The binder covered a broad surface of the PaREP1 family protein from Thermoprotei: an extended segment at the N-terminus, a neighbouring helical face of charged and aromatic side chains, and nearby loops. All structures and effects here came from a prediction model, and real binding may differ.

Target sequence: MNIIVAEELTKPWIDMKKYQEDRLKEAWYEADLAERLMNDGLLRNAAGKAYQAVKAYVAAVAVNFRPQLAKYFPGKKKISPSKEVEKVDWIIAIMPSSKLRKVVAIIGDDQLRLLTEIALDLHEFQYNGFDKDSEVSRYDSEEFVKKDILYIVNFIKSKVKG

Starting minibinder, 72 residues: MLEIDFDNFDIEIEDDDGYFRISAYKEGDTYIIRVDTVESWYRLRVKSPDDVQIIFSLYFNEDDALDDLIEQ

The predicted pose of the binder on its target:
Amino acid sequence: MNIIVAEELTKPWIDMKKYQEDRLKEAWYEADLAERLMNDGLLRNAAGKAYQAVKAYVAAVAVNFRPQLAKYFPGKKKISPSKEVEKVDWIIAIMPSSKLRKVVAIIGDDQLRLLTEIALDLHEFQYNGFDKDSEVSRYDSEEFVKKDILYIVNFIKSKVKG
Amino acid sequence: MLEIDFDNFDIEIEDDDGYFRISAYKEGDTYIIRVDTVESWYRLRVKSPDDVQIIFSLYFNEDDALDDLIEQ
């Protein structure tokens, strides 16, 4: 086993500002990877990376809204047998998909809410692909998957420097 | 059964009790691996697809084995 490089990324409860900076870099990186995977024809993988790009970006924005978020995520989260963190910091750190809509609603940015809905549709597509047996399929063609991936990629790259 | 392309995957599992994410993609001659838990986030670069599978196995099957490996 040959590990060429190993890097541990920071957490909100260690250095919130560094965490925010790292999440912005991650958002750009995941968006760029989504575009590369899409161009290689790996649409489900690309959709997953576009979703992760939005998640990282929302996490970075959420740092600026910690006081507002704390009202809706009170209490503590046990992250190991001997360590607890504030629940809001755990939400900012993990940005779970089940809380993503709530987070962006609290932030109150309409464009971010739109971006989030697209990302969650791509997250579903990542795991389920085209739903040819369902009338409620979110995607029935590659064209519209690609349009939504590119919407996210272009948005992230316009907000974050590479 | 679930088939994993160890050249390109992104697996994320969330529930009330925990969180983990592992992903990999090929970049040139190497592989970039991201490993996230509730406590720790790592980014690794390895040279062989076999190493990707080993890291995947350590991540799911061994308590501190991956952390110990990274700290070498």

At the outset, the binder's fourth strand paired with target residues I4 to L9, its first two strands faced the helices, and its own helix lay against target M1. Each design was compared with the parent, the best one up to that point.

The first replacement, Y42F, changed a fourth-strand tyrosine that rested on target E8. Predicted affinity was higher, and this became the parent. F42 only grazed target E7, E8 and L9, while salt bridges appeared elsewhere, including one from binder D17 to target K77. The local contacts did not explain the gain.

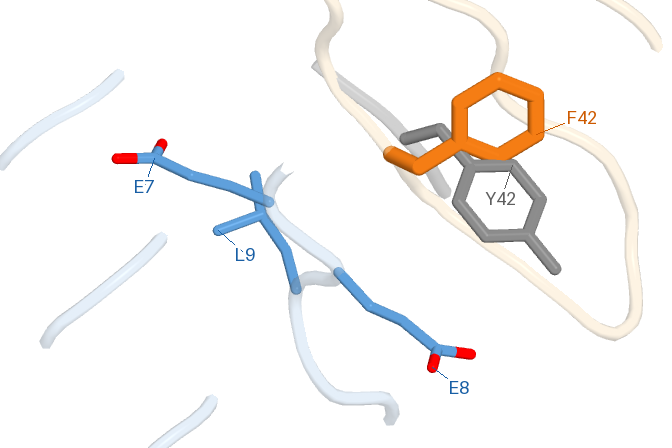
Y42F beside target E7, E8 and L9, with the old side chain gray, the new one orange and target residues blue. Only one of the repeated predictions is pictured each time, with dashes for its possible hydrogen bonds; some don't hold up in repeat predictions, and the text doesn't count them.

F20Y added a hydroxyl to a second-strand residue with no lasting target contact. The design ranked worse. Y20 made no such contact either, but the newly gained salt bridges disappeared, suggesting an indirect effect through the binder's sheet.

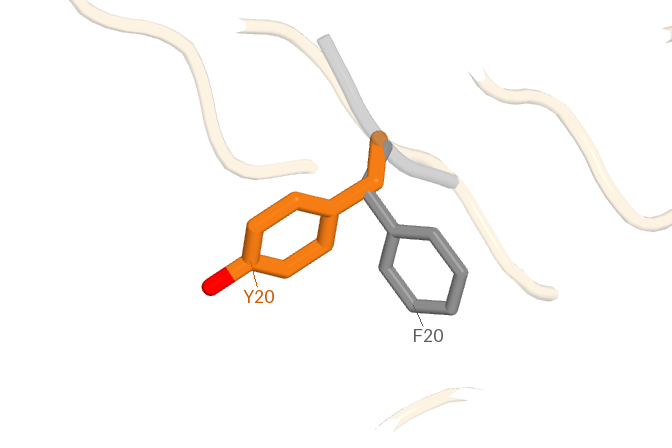
F20Y, with no target residue near enough to show.

R45I altered the fourth strand where the arginine made backbone hydrogen bonds with target I4 and V5 and lay against I4. This was a much poorer predicted binder. The model could not place it reliably, leaving no contacts to interpret.

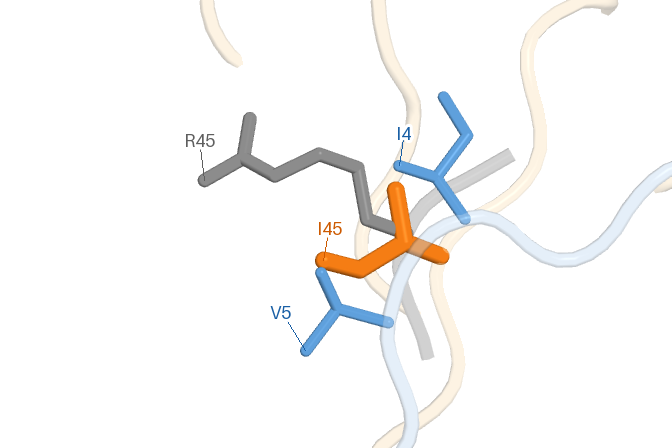
R45I superposed on the parent's pose, near target I4 and V5.

In the same strand, W41R replaced a tryptophan that paired with the backbone of target L9 and touched L9, D22, R23 and E26. It ranked better and was carried forward. R41 kept the pairing, lay along target L9 and K11, and formed a salt bridge with E26. That charge pairing probably outweighed the nearness of target R23.

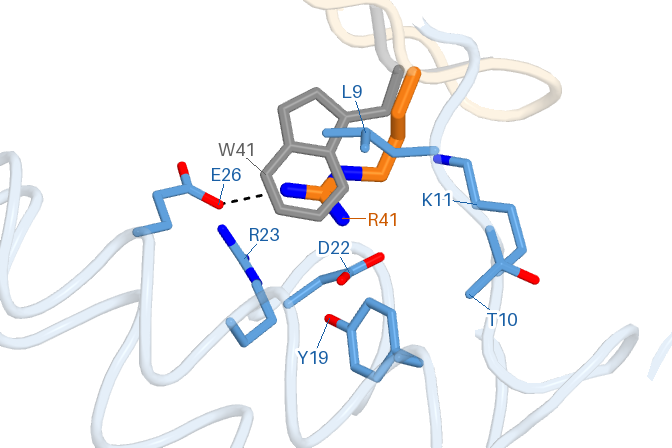
W41R among target L9, K11, D22, R23 and E26.

R45I was tried again on the new parent, whose arginine still paired with target I4 and V5. Predicted affinity was far lower. This time I45 kept the backbone bonds and touched both residues, though binder E12 lost its links to target Q52 and K55. Strand pairing alone apparently did not account for the arginine's value.

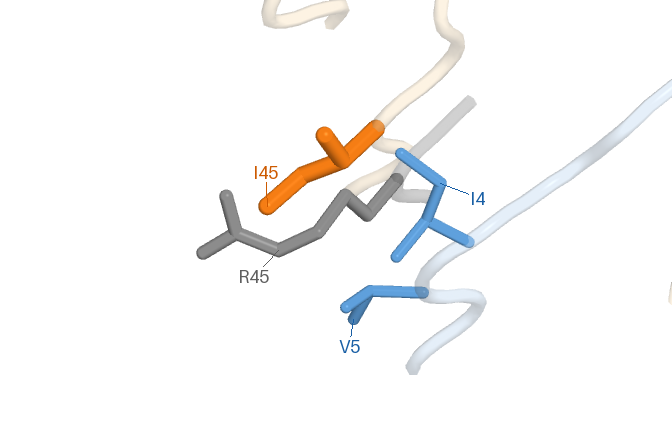
R45I alongside target I4 and V5.

Y19W enlarged a second-strand aromatic that sat on target I94. The design ranked much worse. W19 still reached I94, but binder E14 lost its salt bridge to target K55 and binder D16 its bond to target K77. The larger ring may have pushed these neighbours out of position.

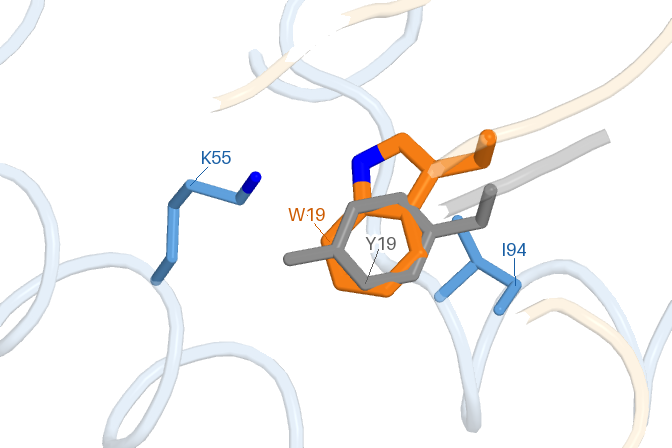
Y19W near target K55 and I94.

R45F put an aromatic ring in place of the arginine opposite target I4 and V5. The result was a far poorer predicted binder, with no dependable pose. Like isoleucine, phenylalanine removed a long, charged side chain, which may have mattered for the binder's fold as much as for contact.

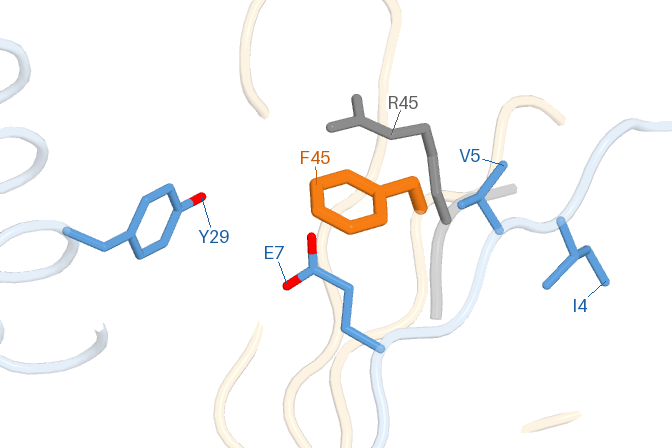
R45F with target I4, V5, E7 and Y29.

D17W replaced the loop aspartate that formed a salt bridge with target K77. Predicted affinity dropped steeply, and the binder's placement became uncertain. Losing the charge pair and crowding the loop were both plausible causes.

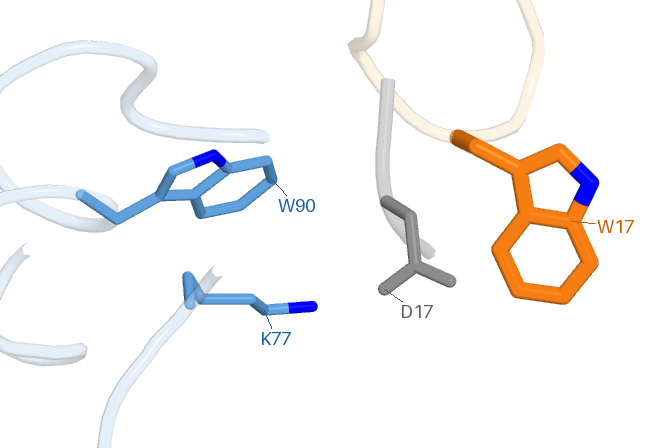
D17W overlaid on the parent's pose, near target K77 and W90.

Y25N shortened a second-strand side chain that lay on target L33 and L37. This was a better predicted binder and became the parent. N25 retained the L33 contact and hydrogen-bonded to target Y29, against which binder E27 now settled. A small polar group seemed to suit this spot despite the leucines.

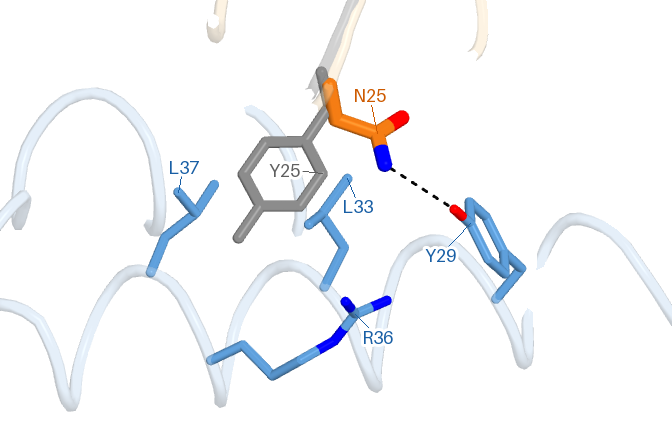
Y25N facing target Y29, L33, R36 and L37.

The next design combined R21T+V38E+R43N+R45E. In the parent, R21 bonded to target E30 and Q52, V38 touched target K11 and I79, R43 paired and formed a salt bridge with target E7, and R45 paired with target I4 and V5. It ranked far worse, and no trustworthy complex emerged. Removing three arginines and adding two glutamates made an acidic binder more acidic still, but no single replacement could be blamed.

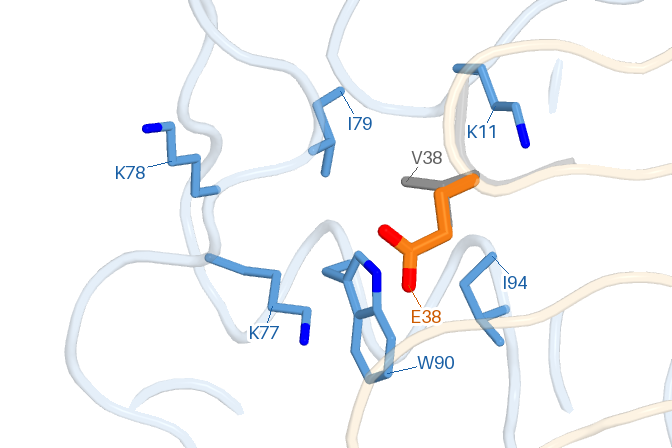
V38E near target K11, K77, K78 and I79.

In F9Y+D16L+R34Q+L44F, the original F9 and R34 had only brushed target K49 and Y29, respectively, D16 had a backbone bond to target K77, and L44 sat on target I3 and A6. Predicted affinity was much lower. Y9 and Q34 made only glancing contacts, L16 bonded to target S97 instead, and F44 kept A6 but lost I3. Binder D10 also lost its salt bridge to target K49, so the damage may have been spread across the interface.

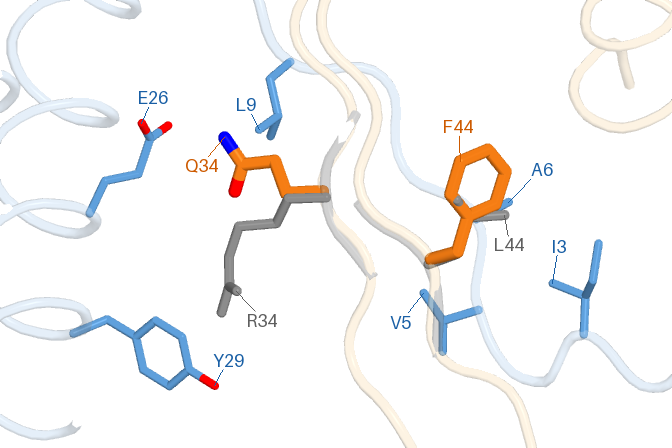
L44F and R34Q with target I3, V5, A6, L9, E26 and Y29.

R21Q neutralised the second-strand arginine that formed a salt bridge with target E30 and hydrogen-bonded to Q52, close to K49. It was a poorer predicted binder. Q21 scarcely reached Q52 and lost the salt bridge, which had presumably been worth more than relief from the nearby lysine's charge.

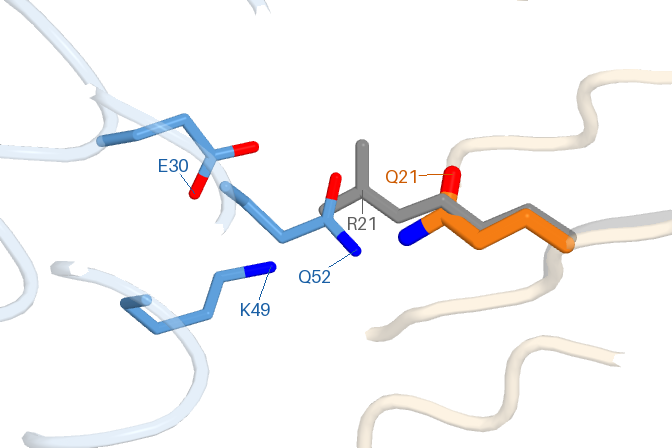
R21Q near target E30, K49 and Q52.

D67E lengthened an acidic loop residue with no regular target contact. Predicted affinity was essentially unchanged, and the parent was kept. E67 also stayed clear of the interface, which probably explained the indifference.

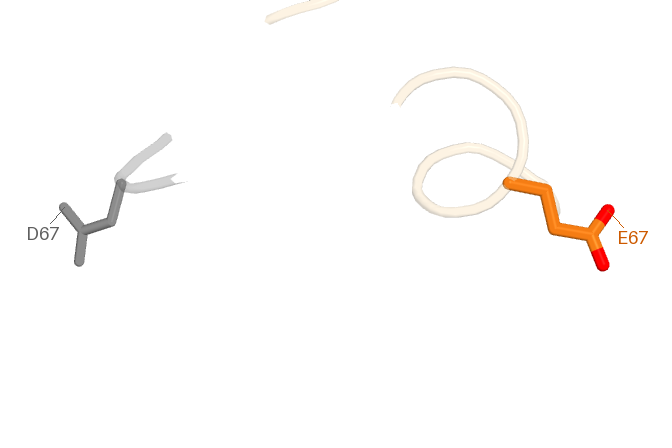
D67E with the parent superposed on the new pose and no target residue close enough to draw.

D15S+D16P+V38K+R41F altered two loops and the fourth strand. D15 had skimmed target W90, D16 had bonded to target K77, V38 had met target K11 and I79, and R41 had engaged target L9 to K11 and E26. The design ranked far worse and could not be positioned with confidence. Proline may have distorted its loop, and phenylalanine could not keep the E26 salt bridge, but their effects could not be separated from the others.

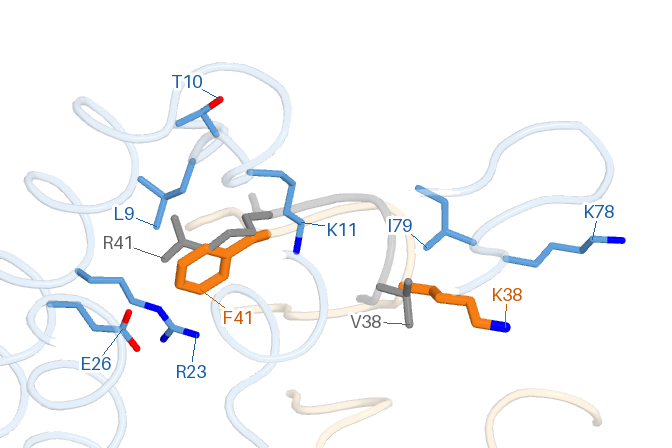
R41F and V38K near target L9, K11, R23, E26, K78 and I79.

N25F replaced the asparagine that hydrogen-bonded to target Y29 and touched L33. Predicted affinity was lower. F25 lay on target L33 and L37, as the tyrosine had, without the Y29 bond. Both rings thus fared worse than asparagine, suggesting that its polar contact or smaller size counted for more than covering L37.

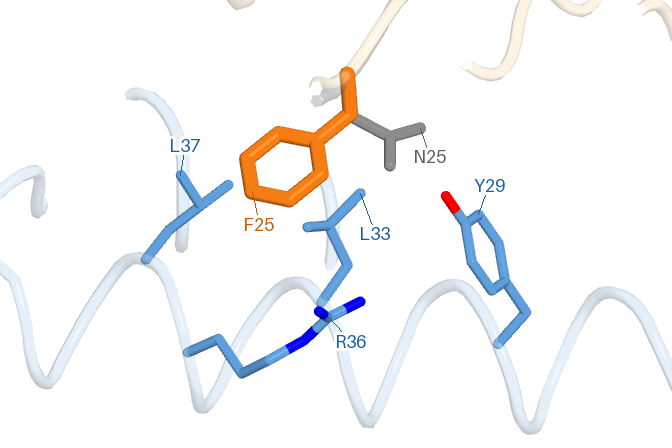
N25F against target Y29, L33 and L37.

Further along that strand, E27V removed a glutamate that rested on and hydrogen-bonded to target Y29 and formed a salt bridge with target R36. This ranked worse. V27 made only marginal contact there, and binder N25 lost its own bond to Y29. Valine probably lacked both the reach and the charge this position needed.

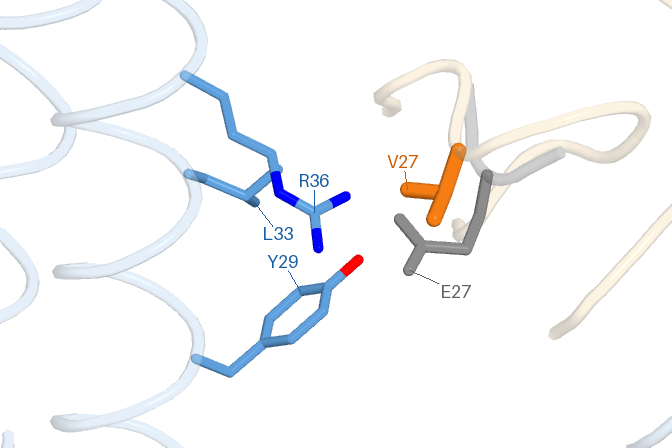
E27V near target Y29, L33 and R36.

D7N+S40H+I54E+L69D changed scattered positions: D7 had no persistent target contact, S40 lightly touched target E8 and K11, and I54 and L69 both lay against target M1. Predicted affinity was higher, making this the parent. H40 leaned on target E8 and hydrogen-bonded to it, E54 still touched M1, and N7 and D69 sat clear of the target. The histidine contact was a plausible contributor, though it was never tested alone.

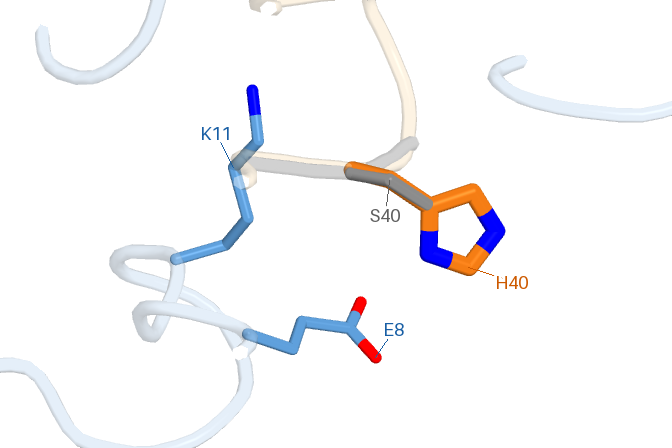
S40H beside target E8 and K11.

N8F replaced a first-strand asparagine at the fringe of target L37, L42 and N45. It ranked about the same and was not carried forward. F8 settled against target L37, N45 and K49, while binder E12 lost its hydrogen bond to target Y51, so the gain and loss may have cancelled.

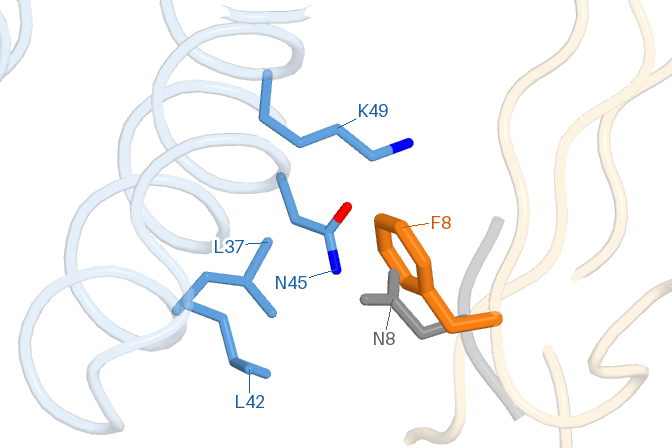
N8F among target L37, L42, N45 and K49.

The best design overall carried D7N+Y25N+S40H+W41R+Y42F+I54E+L69D. It was a far better predicted binder than the start, with a confidently modelled interface.

Its sequence: MLEIDFNNFDIEIEDDDGYFRISANKEGDTYIIRVDTVEHRFRLRVKSPDDVQEIFSLYFNEDDALDDDIEQ

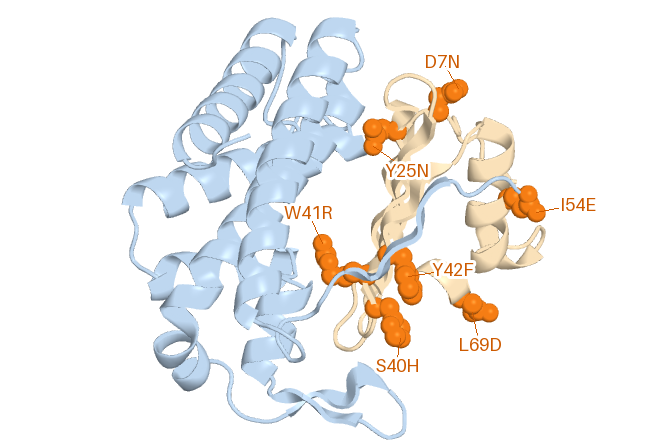
The whole final complex, with the target pale blue, the binder pale orange and side chains that differ from the start as orange spheres.

Taken together, the predictions favored a binder strand, roughly positions 41 to 47, paired with target N2 to L9. Along it they preferred arginine at 41 near target E26, arginine at 45, and phenylalanine over tyrosine at 42. The best design also held H40 against target E8, R43 against target E7, L44 on target I3 and A6, and its helix on target M1, although these were not tested individually.

Across the rest of the surface, the model favored matched polar groups: binder R21 for target E30 and Q52, a small amide at 25 for target Y29, glutamate at 27 for target Y29 and R36, and aspartate at 17 for target K77. Acidic residues at 10, 12 and 14 faced target K49 and K55, and tyrosine at 19 suited target I94. The changes to avoid were hydrophobic replacements at 17, 25, 27 and 45, tryptophan at 19, tyrosine at 20, and loss of the charge at 21. Extra hydrophobic contact alone did not raise predicted affinity.